Researcher: The target is a DUF2187 domain-containing protein from Lactobacillaceae: MPLKPNELAEQNSKFRIGDVLLAEPYGGLQHPITGQVERIYENSLLIEITDNQKDDQITVTEMNHRAVVPMDSVEIIKHGPKPKPADGDGNKK

The starting nanobody, numbered sequentially along its chain, is: QVQLVESGGALVQPGGSLRLSCAASGRTSPNRYDRWYRQAPGKEREWVAYISGGSSSTWYEDSVKGRFTISRDDARNTVYLQMNSLKPEDTAVYYCAAIQYRPGKFKTYWGQGTQVTVSS

Predicted starting complex, target first:
């Protein structure tokens, strides 16, 4: 069963740390990449690249397996665990 | 446009096996990213497995790792889910989904689902 409209809107407006997603290529990438969300910004996501096509391997290595991708250029595959409560800037330890 | 049709769902005893198929027709493209999801009564749909385009790397939900295998036959435009060591908690409607990439847009297609029931 396809995602219902409200599920799609929720997906687009609620990303979680740990989400697995497919992102459109940009820069030197030729193909979409699979990644896992490490940080959530206002309109973009920092992801760790966890899968890429072979002809993108040099580019992915040069990016240190990290990409900042626009929120409107991704498709969520799987949600991560529920996020911890917001506390402002959310300092790392 | 793409149409997906699942097949292979059945009633099976615990410990049994099933192979689901998801046949794609219509205007498919290279770099398909194929997934299986399942939804049990009264529960939210959950992701089961993913196979990436081109590289055919595979990913599985923890509860099915080692028991389920996703694969793709590009010549037949068909994705499979081999399910072994089935448990009652695997009972669900199973859906395949395909993501096609065209520059500037992902487009997702879903099948109608096939029922898998694991019961004595």
């Amino acid at each position: 069963m396809p995602l219902k409209p409200n599920e799609l809107a929720e997906q687009n407006s609620k990303f979680r740390i740990g989400d697995v997603l497919l992102a459109e290529p940009y820069g030197g990438l030729q193909h979409p990449i699979t990644g896992q969300v490490e940080r959530i910004y206002e309109n973009s996501l920092l992801i760790e690249i966890t899968d890429n096509q072979k002809d993108d391997q040099i580019t992915v290595t040069e990016m240190n397996h990290r990409a900042v991708v626009p929120m409107d250029s991704v498709e969520i595959i799987k949600h991560g665990p529920k996020p911890k409560p917001a506390d402002g800037d959310g300092n790392k330890k | 446009q793409v149409q997906l049709v699942e097949s292979g769902g059945a009633l099976v005893q615990p410990g049994g096996s099933l192979r689901l198929s998801c046949a794609a027709s219509g205007r498919t493209s290279p770099n398909r990213y194929d997934r299986w999801y399942r939804q049990a009564p009264g529960k939210e749909r959950e992701w089961v497995a993913y196979i990436s385009g081109g590289s055919s790397s595979t990913w599985y939900e923890d509860s099915v790792k080692g028991r389920f295998t996703i694969s793709r036959d590009d010549a037949r435009n068909t994705v499979y889910l081999q399910m072994n060591s089935l448990k009652p908690e695997d009972t669900a409607v199973y859906y395949c989904a395909a993501i096609q990439y065209r520059p500037g847009k992902f487009k997702t297609y879903w099948g109608q689902g096939t029922q898998v029931t694991v019961s004595s």

Modeller: All structures and binding effects here are computed, not measured.

Researcher: Binder S52 hydrogen-bonds to target D51, and Y101 rests against target E24, P25 and P32. Say we introduce S52K and Y101F. Gain, loss, or no real change in binding?

Modeller: A large predicted loss. The mutant has no reliable pose, so contacts cannot show which swap is responsible.

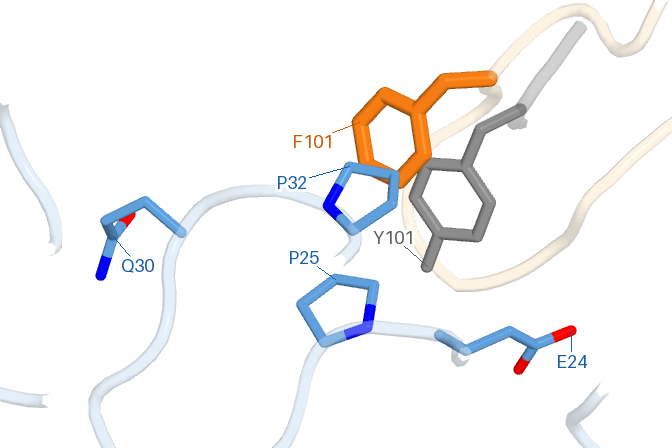
Y101F beside target E24, P25 and P32, with the old side chain gray, the new one orange and target residues blue. Throughout, dashed lines are the polar contacts of just the one model drawn; only those that persist from model to model count as bonds in the text.

Researcher: Binder G54 grazes target Q53, while F106 covers target L22, A23, E24, P32, V74 and E75. In which direction do G54N and F106V push binding?

Modeller: Sharply downward, in the prediction, with no dependable pose. Valine may be too small for that broad patch, though G54N could contribute.

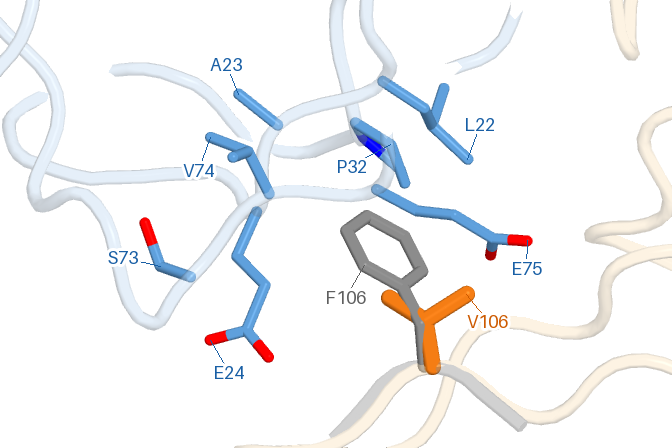
F106V among target L22, A23, E24, P32, V74 and E75.

Researcher: Binder Y50 hydrogen-bonds to target T34 and lies against T34 and I77. How's binding affected by Y50K with G54K, beside target Q53?

Modeller: Very negatively, as modelled. The pose is uncertain, but losing tyrosine's ring and hydroxyl is a plausible cost.

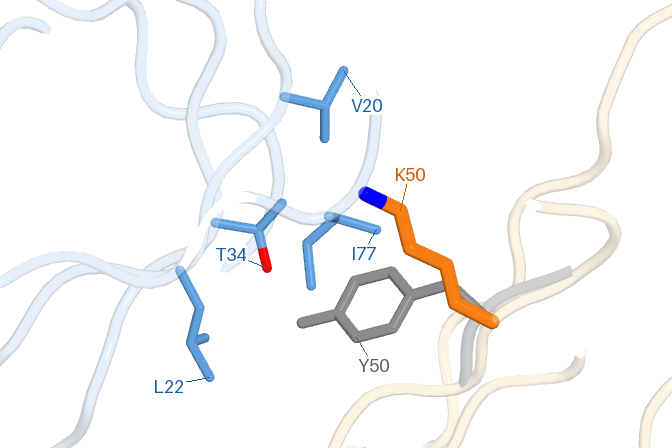
Y50K laid onto the earlier design's pose, near target V20, L22, T34 and I77.

Researcher: Binder R35 touches target I77, and S57 hydrogen-bonds to target D51. If the baseline, still our starting design, acquires R35K and S57R, where does binding move?

Modeller: Upward, the prediction says, making this mutant the baseline. K35 keeps the I77 contact, while R57 hydrogen-bonds to the backbone of target T50. Arginine's reach may help, but neither swap is isolated.

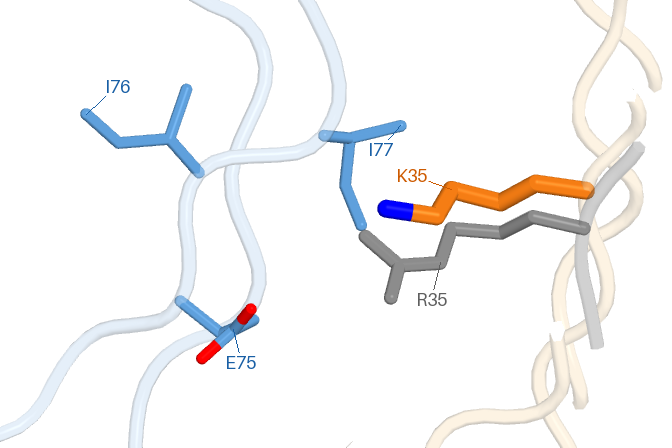
R35K beside target E75, I76 and I77.

Researcher: Binder N31 hydrogen-bonds to target Q53, and Y33 leans on target L22 and P32. Are N31D and Y33S together favourable or unfavourable?

Modeller: Neither; they are predicted to be neutral, and the baseline stays. D31 bonds to target H31 and Q53 and touches P32, while S33 only brushes L22. The added contacts may offset the missing ring.

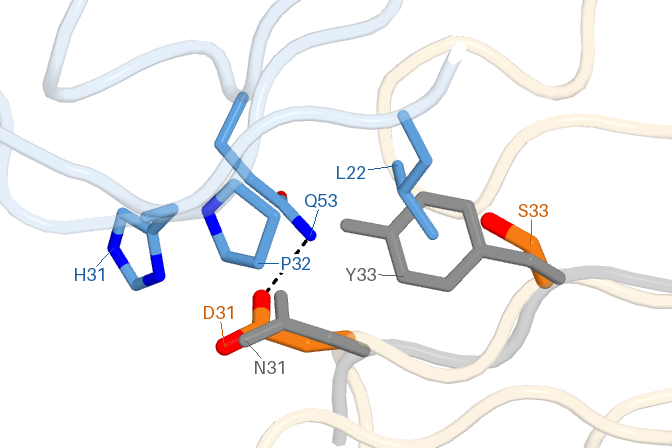
N31D and Y33S near target L22, H31, P32 and Q53.

Researcher: Binder K35 meets target I77, and I99 meets target L22 and E75. Say we introduce K35Y and I99V. Gain, loss, or no change?

Modeller: A predicted loss. Both new residues keep those partners, and contacts elsewhere are both gained and lost, so there is no clear explanation.

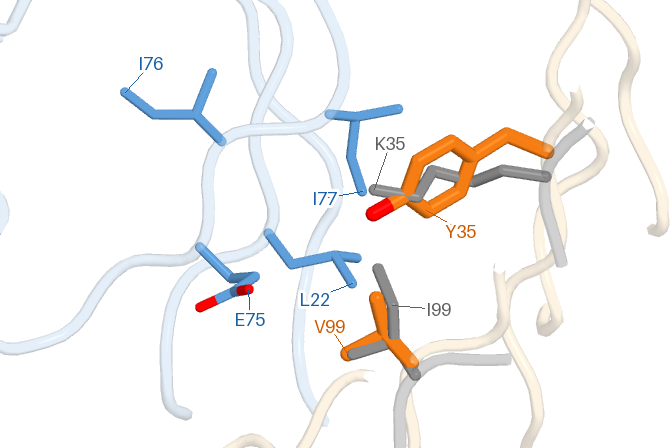
I99V and K35Y near target L22, E75, I76 and I77.

Researcher: Binder Y50 contacts target T34 and I77, while S55 bonds to target D51 through both backbone and side chain. Which way do Y50R and S55F push binding?

Modeller: Far downward, by prediction, leaving no trustworthy pose. Phenylalanine lacks serine's hydroxyl, and arginine may be a poor substitute for a ring against I77.

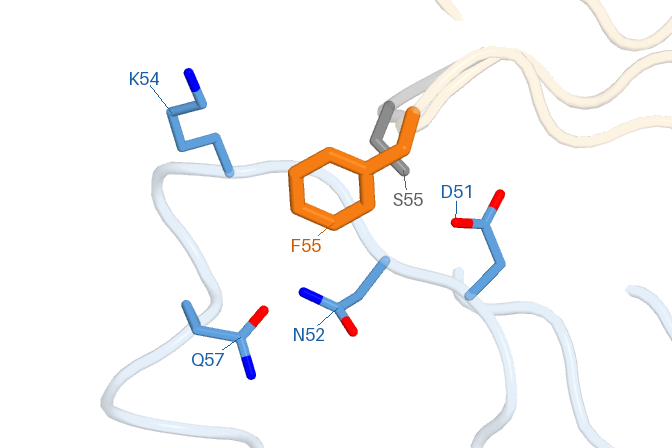
S55F near target D51, N52, K54 and Q57.

Researcher: Binder W59 rests on target T34, and Y33 on target L22 and P32. How's binding affected by Y33S with W59Y?

Modeller: It isn't, really, in the prediction, so neither is kept. Y59 touches target V20 and bonds to T50, and binder D62 gains a salt bridge to target K78. These may compensate for S33 scarcely reaching L22.

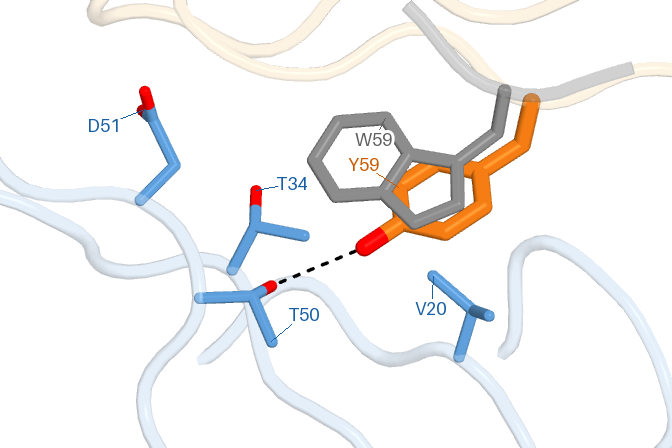
W59Y among target V20, T34, T50 and D51.

Researcher: Binder R57 bonds to the target's T50 backbone, and Y101 covers target E24, P25 and P32. If the baseline acquires R57Y and Y101H, where does binding move?

Modeller: Steeply downward is the expectation. Y57 lies against T50 and D51 without that backbone bond. H101 keeps the old partners and adds a hydrogen bond to E24, which apparently cannot make up for what is lost.

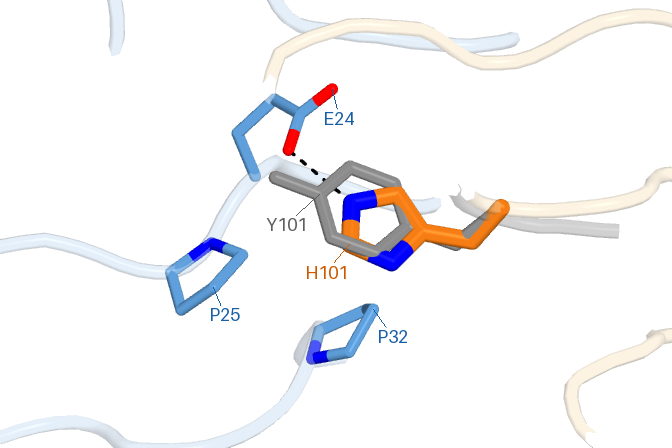
Y101H beside target E24, P25 and P32.

Researcher: At those same positions, with the same starting contacts, are R57S and Y101F favourable or unfavourable?

Modeller: Unfavourable, as computed. S57 trades target T50 for D51, while F101 preserves the ring's contacts. Losing arginine's reach or tyrosine's hydroxyl could matter. Since F101 permits a pose here, S52K becomes the likelier problem in the first mutant.

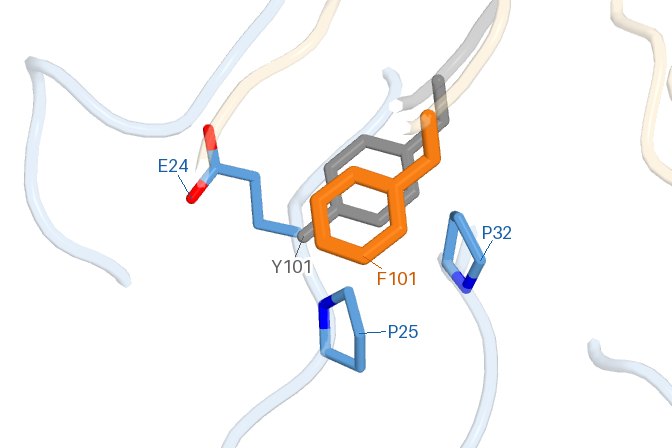
Y101F beside target E24, P25 and P32.

Researcher: Binder Y50 engages target T34 and I77, and G53 skims target Q53. Say we introduce Y50I and G53L. Gain, loss, or no change?

Modeller: A large predicted loss. I50 retains I77 but loses T34, and L53 only grazes target P32 and D51. Hydrophobicity alone may not suffice at position 50, though leucine could also disturb CDR2.

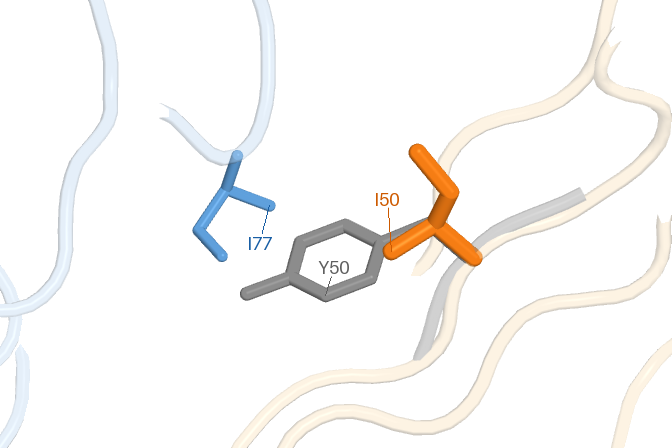
Y50I beside target I77, with the old binder laid onto the new pose.

Researcher: In CDR3, P103 has no stable target contact, while F106 sits on target L22, A23, E24, P32 and E75. In which direction do P103G and F106L push binding?

Modeller: Upward, as modelled, and both join the baseline. L106 covers the same patch plus target V74, and its backbone bonds to E24. Binder Y33 gains a bond to target Q53, and K35 to the target's I76 backbone. Leucine may fit better, or glycine may let the loop settle.

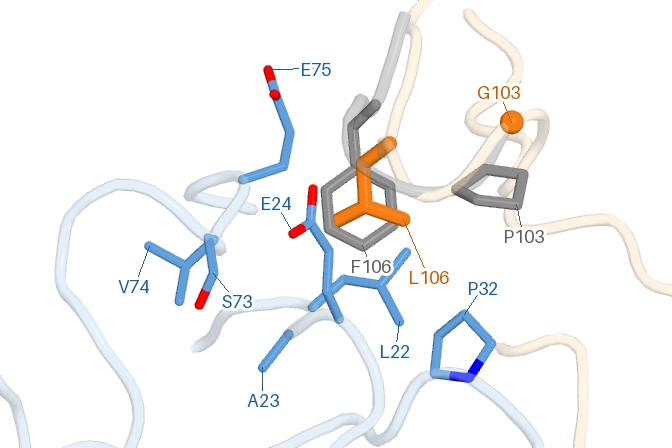
F106L and P103G with target L22, A23, E24, P32, V74 and E75.

Researcher: Binder R57 bonds to the target's T50 backbone, and K105 hardly reaches target E24 and D72. How's binding affected by R57S with K105R?

Modeller: Hardly at all, by prediction, so the baseline stands. R105 forms a salt bridge with E24 and bonds to the D72 backbone, while S57 returns to target D51. The swaps may cancel, or each may matter little.

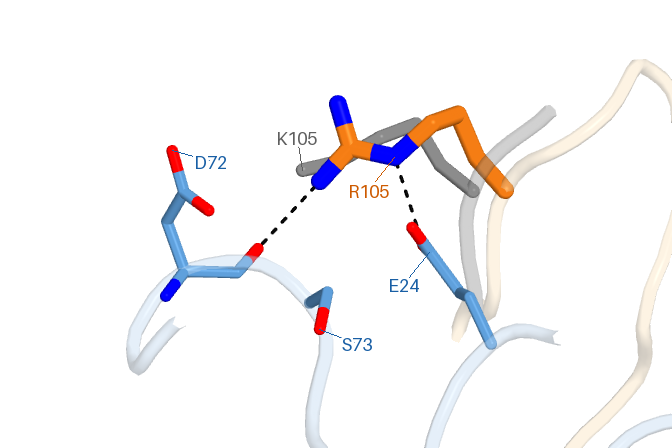
K105R near target E24, D72 and S73, with the old binder laid onto the new pose.

Researcher: Binder K35 bonds to the target's I76 backbone, and W59 lies on target T34 and D51. If the baseline acquires K35R and W59L, where does binding move?

Modeller: Probably nowhere; the prediction stays flat, and neither is kept. R35 holds that bond and adds contact with target I77, while L59 merely brushes target V20. One gain may balance one loss.

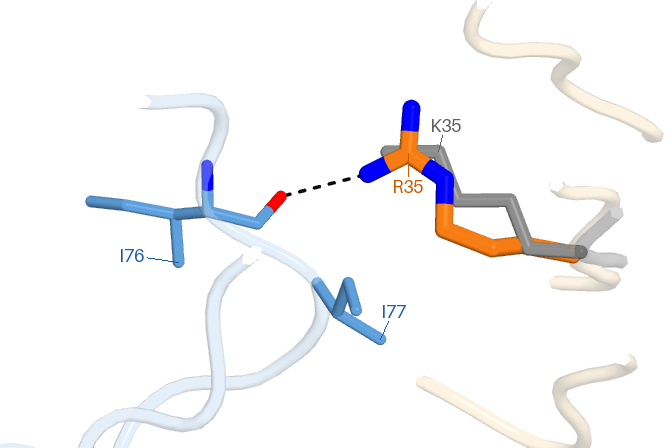
K35R beside target I76 and I77.

Researcher: Binder Y101 covers target E24, P25 and P32, and L106 fills the patch around target L22 and V74. Are Y101I and L106V favourable or unfavourable?

Modeller: Strongly unfavourable, as predicted. I101 keeps its partners, but V106 retains only target E24. This again suggests valine is too short, although neither mutant carrying it isolates that swap.

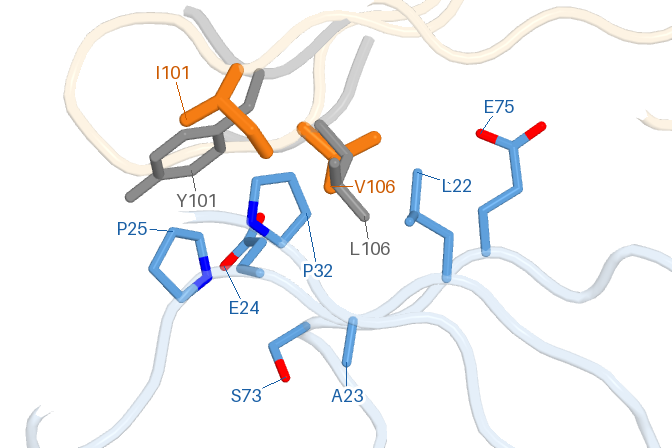
L106V and Y101I near target L22, A23, E24, P25, P32 and E75.

Researcher: Binder K35 bonds to the target's I76 backbone, and T108 to target E75. Say we introduce K35R and T108S. Gain, loss, or no change?

Modeller: A predicted gain, and both are kept. R35 rests against target I77 in place of the backbone bond, while S108 preserves the bond to E75. These contacts don't explain the improvement.

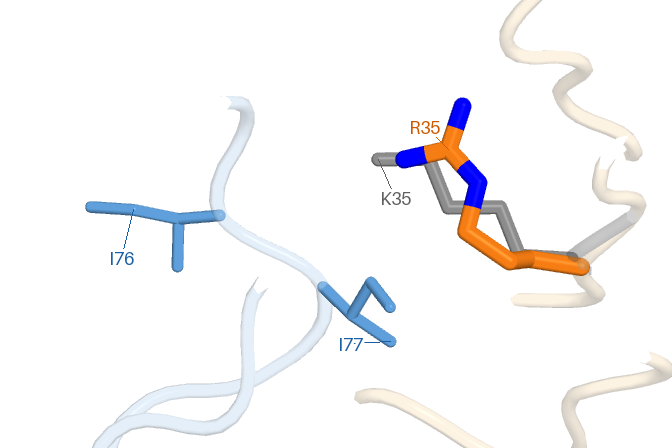
K35R beside target I76 and I77.

Researcher: Which design is best overall?

Modeller: That last mutant, predicted to bind far better than the start, with a confidently modelled interface. It carries S57R, P103G, F106L and T108S, with position 35 back to arginine: QVQLVESGGALVQPGGSLRLSCAASGRTSPNRYDRWYRQAPGKEREWVAYISGGSSRTWYEDSVKGRFTISRDDARNTVYLQMNSLKPEDTAVYYCAAIQYRGGKLKSYWGQGTQVTVSS

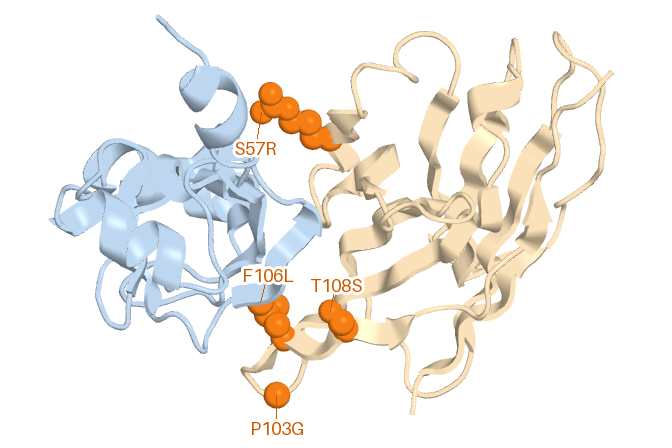
The final complex, with the target pale blue, the binder pale orange and side chains that differ from the start as orange spheres.

Researcher: What does this target want from a binder?

Modeller: The predictions favour hydrophobic coverage from CDR3: leucine at 106 across target L22, P32 and V74, isoleucine at 99 against L22, and tyrosine at 101 over P25 and P32. A small hydroxyl side chain at 108 suits target E75.

In CDR2, they favour tyrosine at 50 against target T34 and I77, serines at 52 and 55 bonding to target D51, and arginine at 57 reaching the target's T50 backbone. Framework Y37 and W47 hold target I77 and K78. Binder positions 33 and 59 look more tolerant, and 35 accepts lysine or arginine.

Because the swaps come in pairs, individual blame is an inference. Still, the predictions argue against replacing Y50, shrinking 106 to valine, putting histidine or isoleucine at 101, or crowding binder positions 52 to 55 with larger side chains.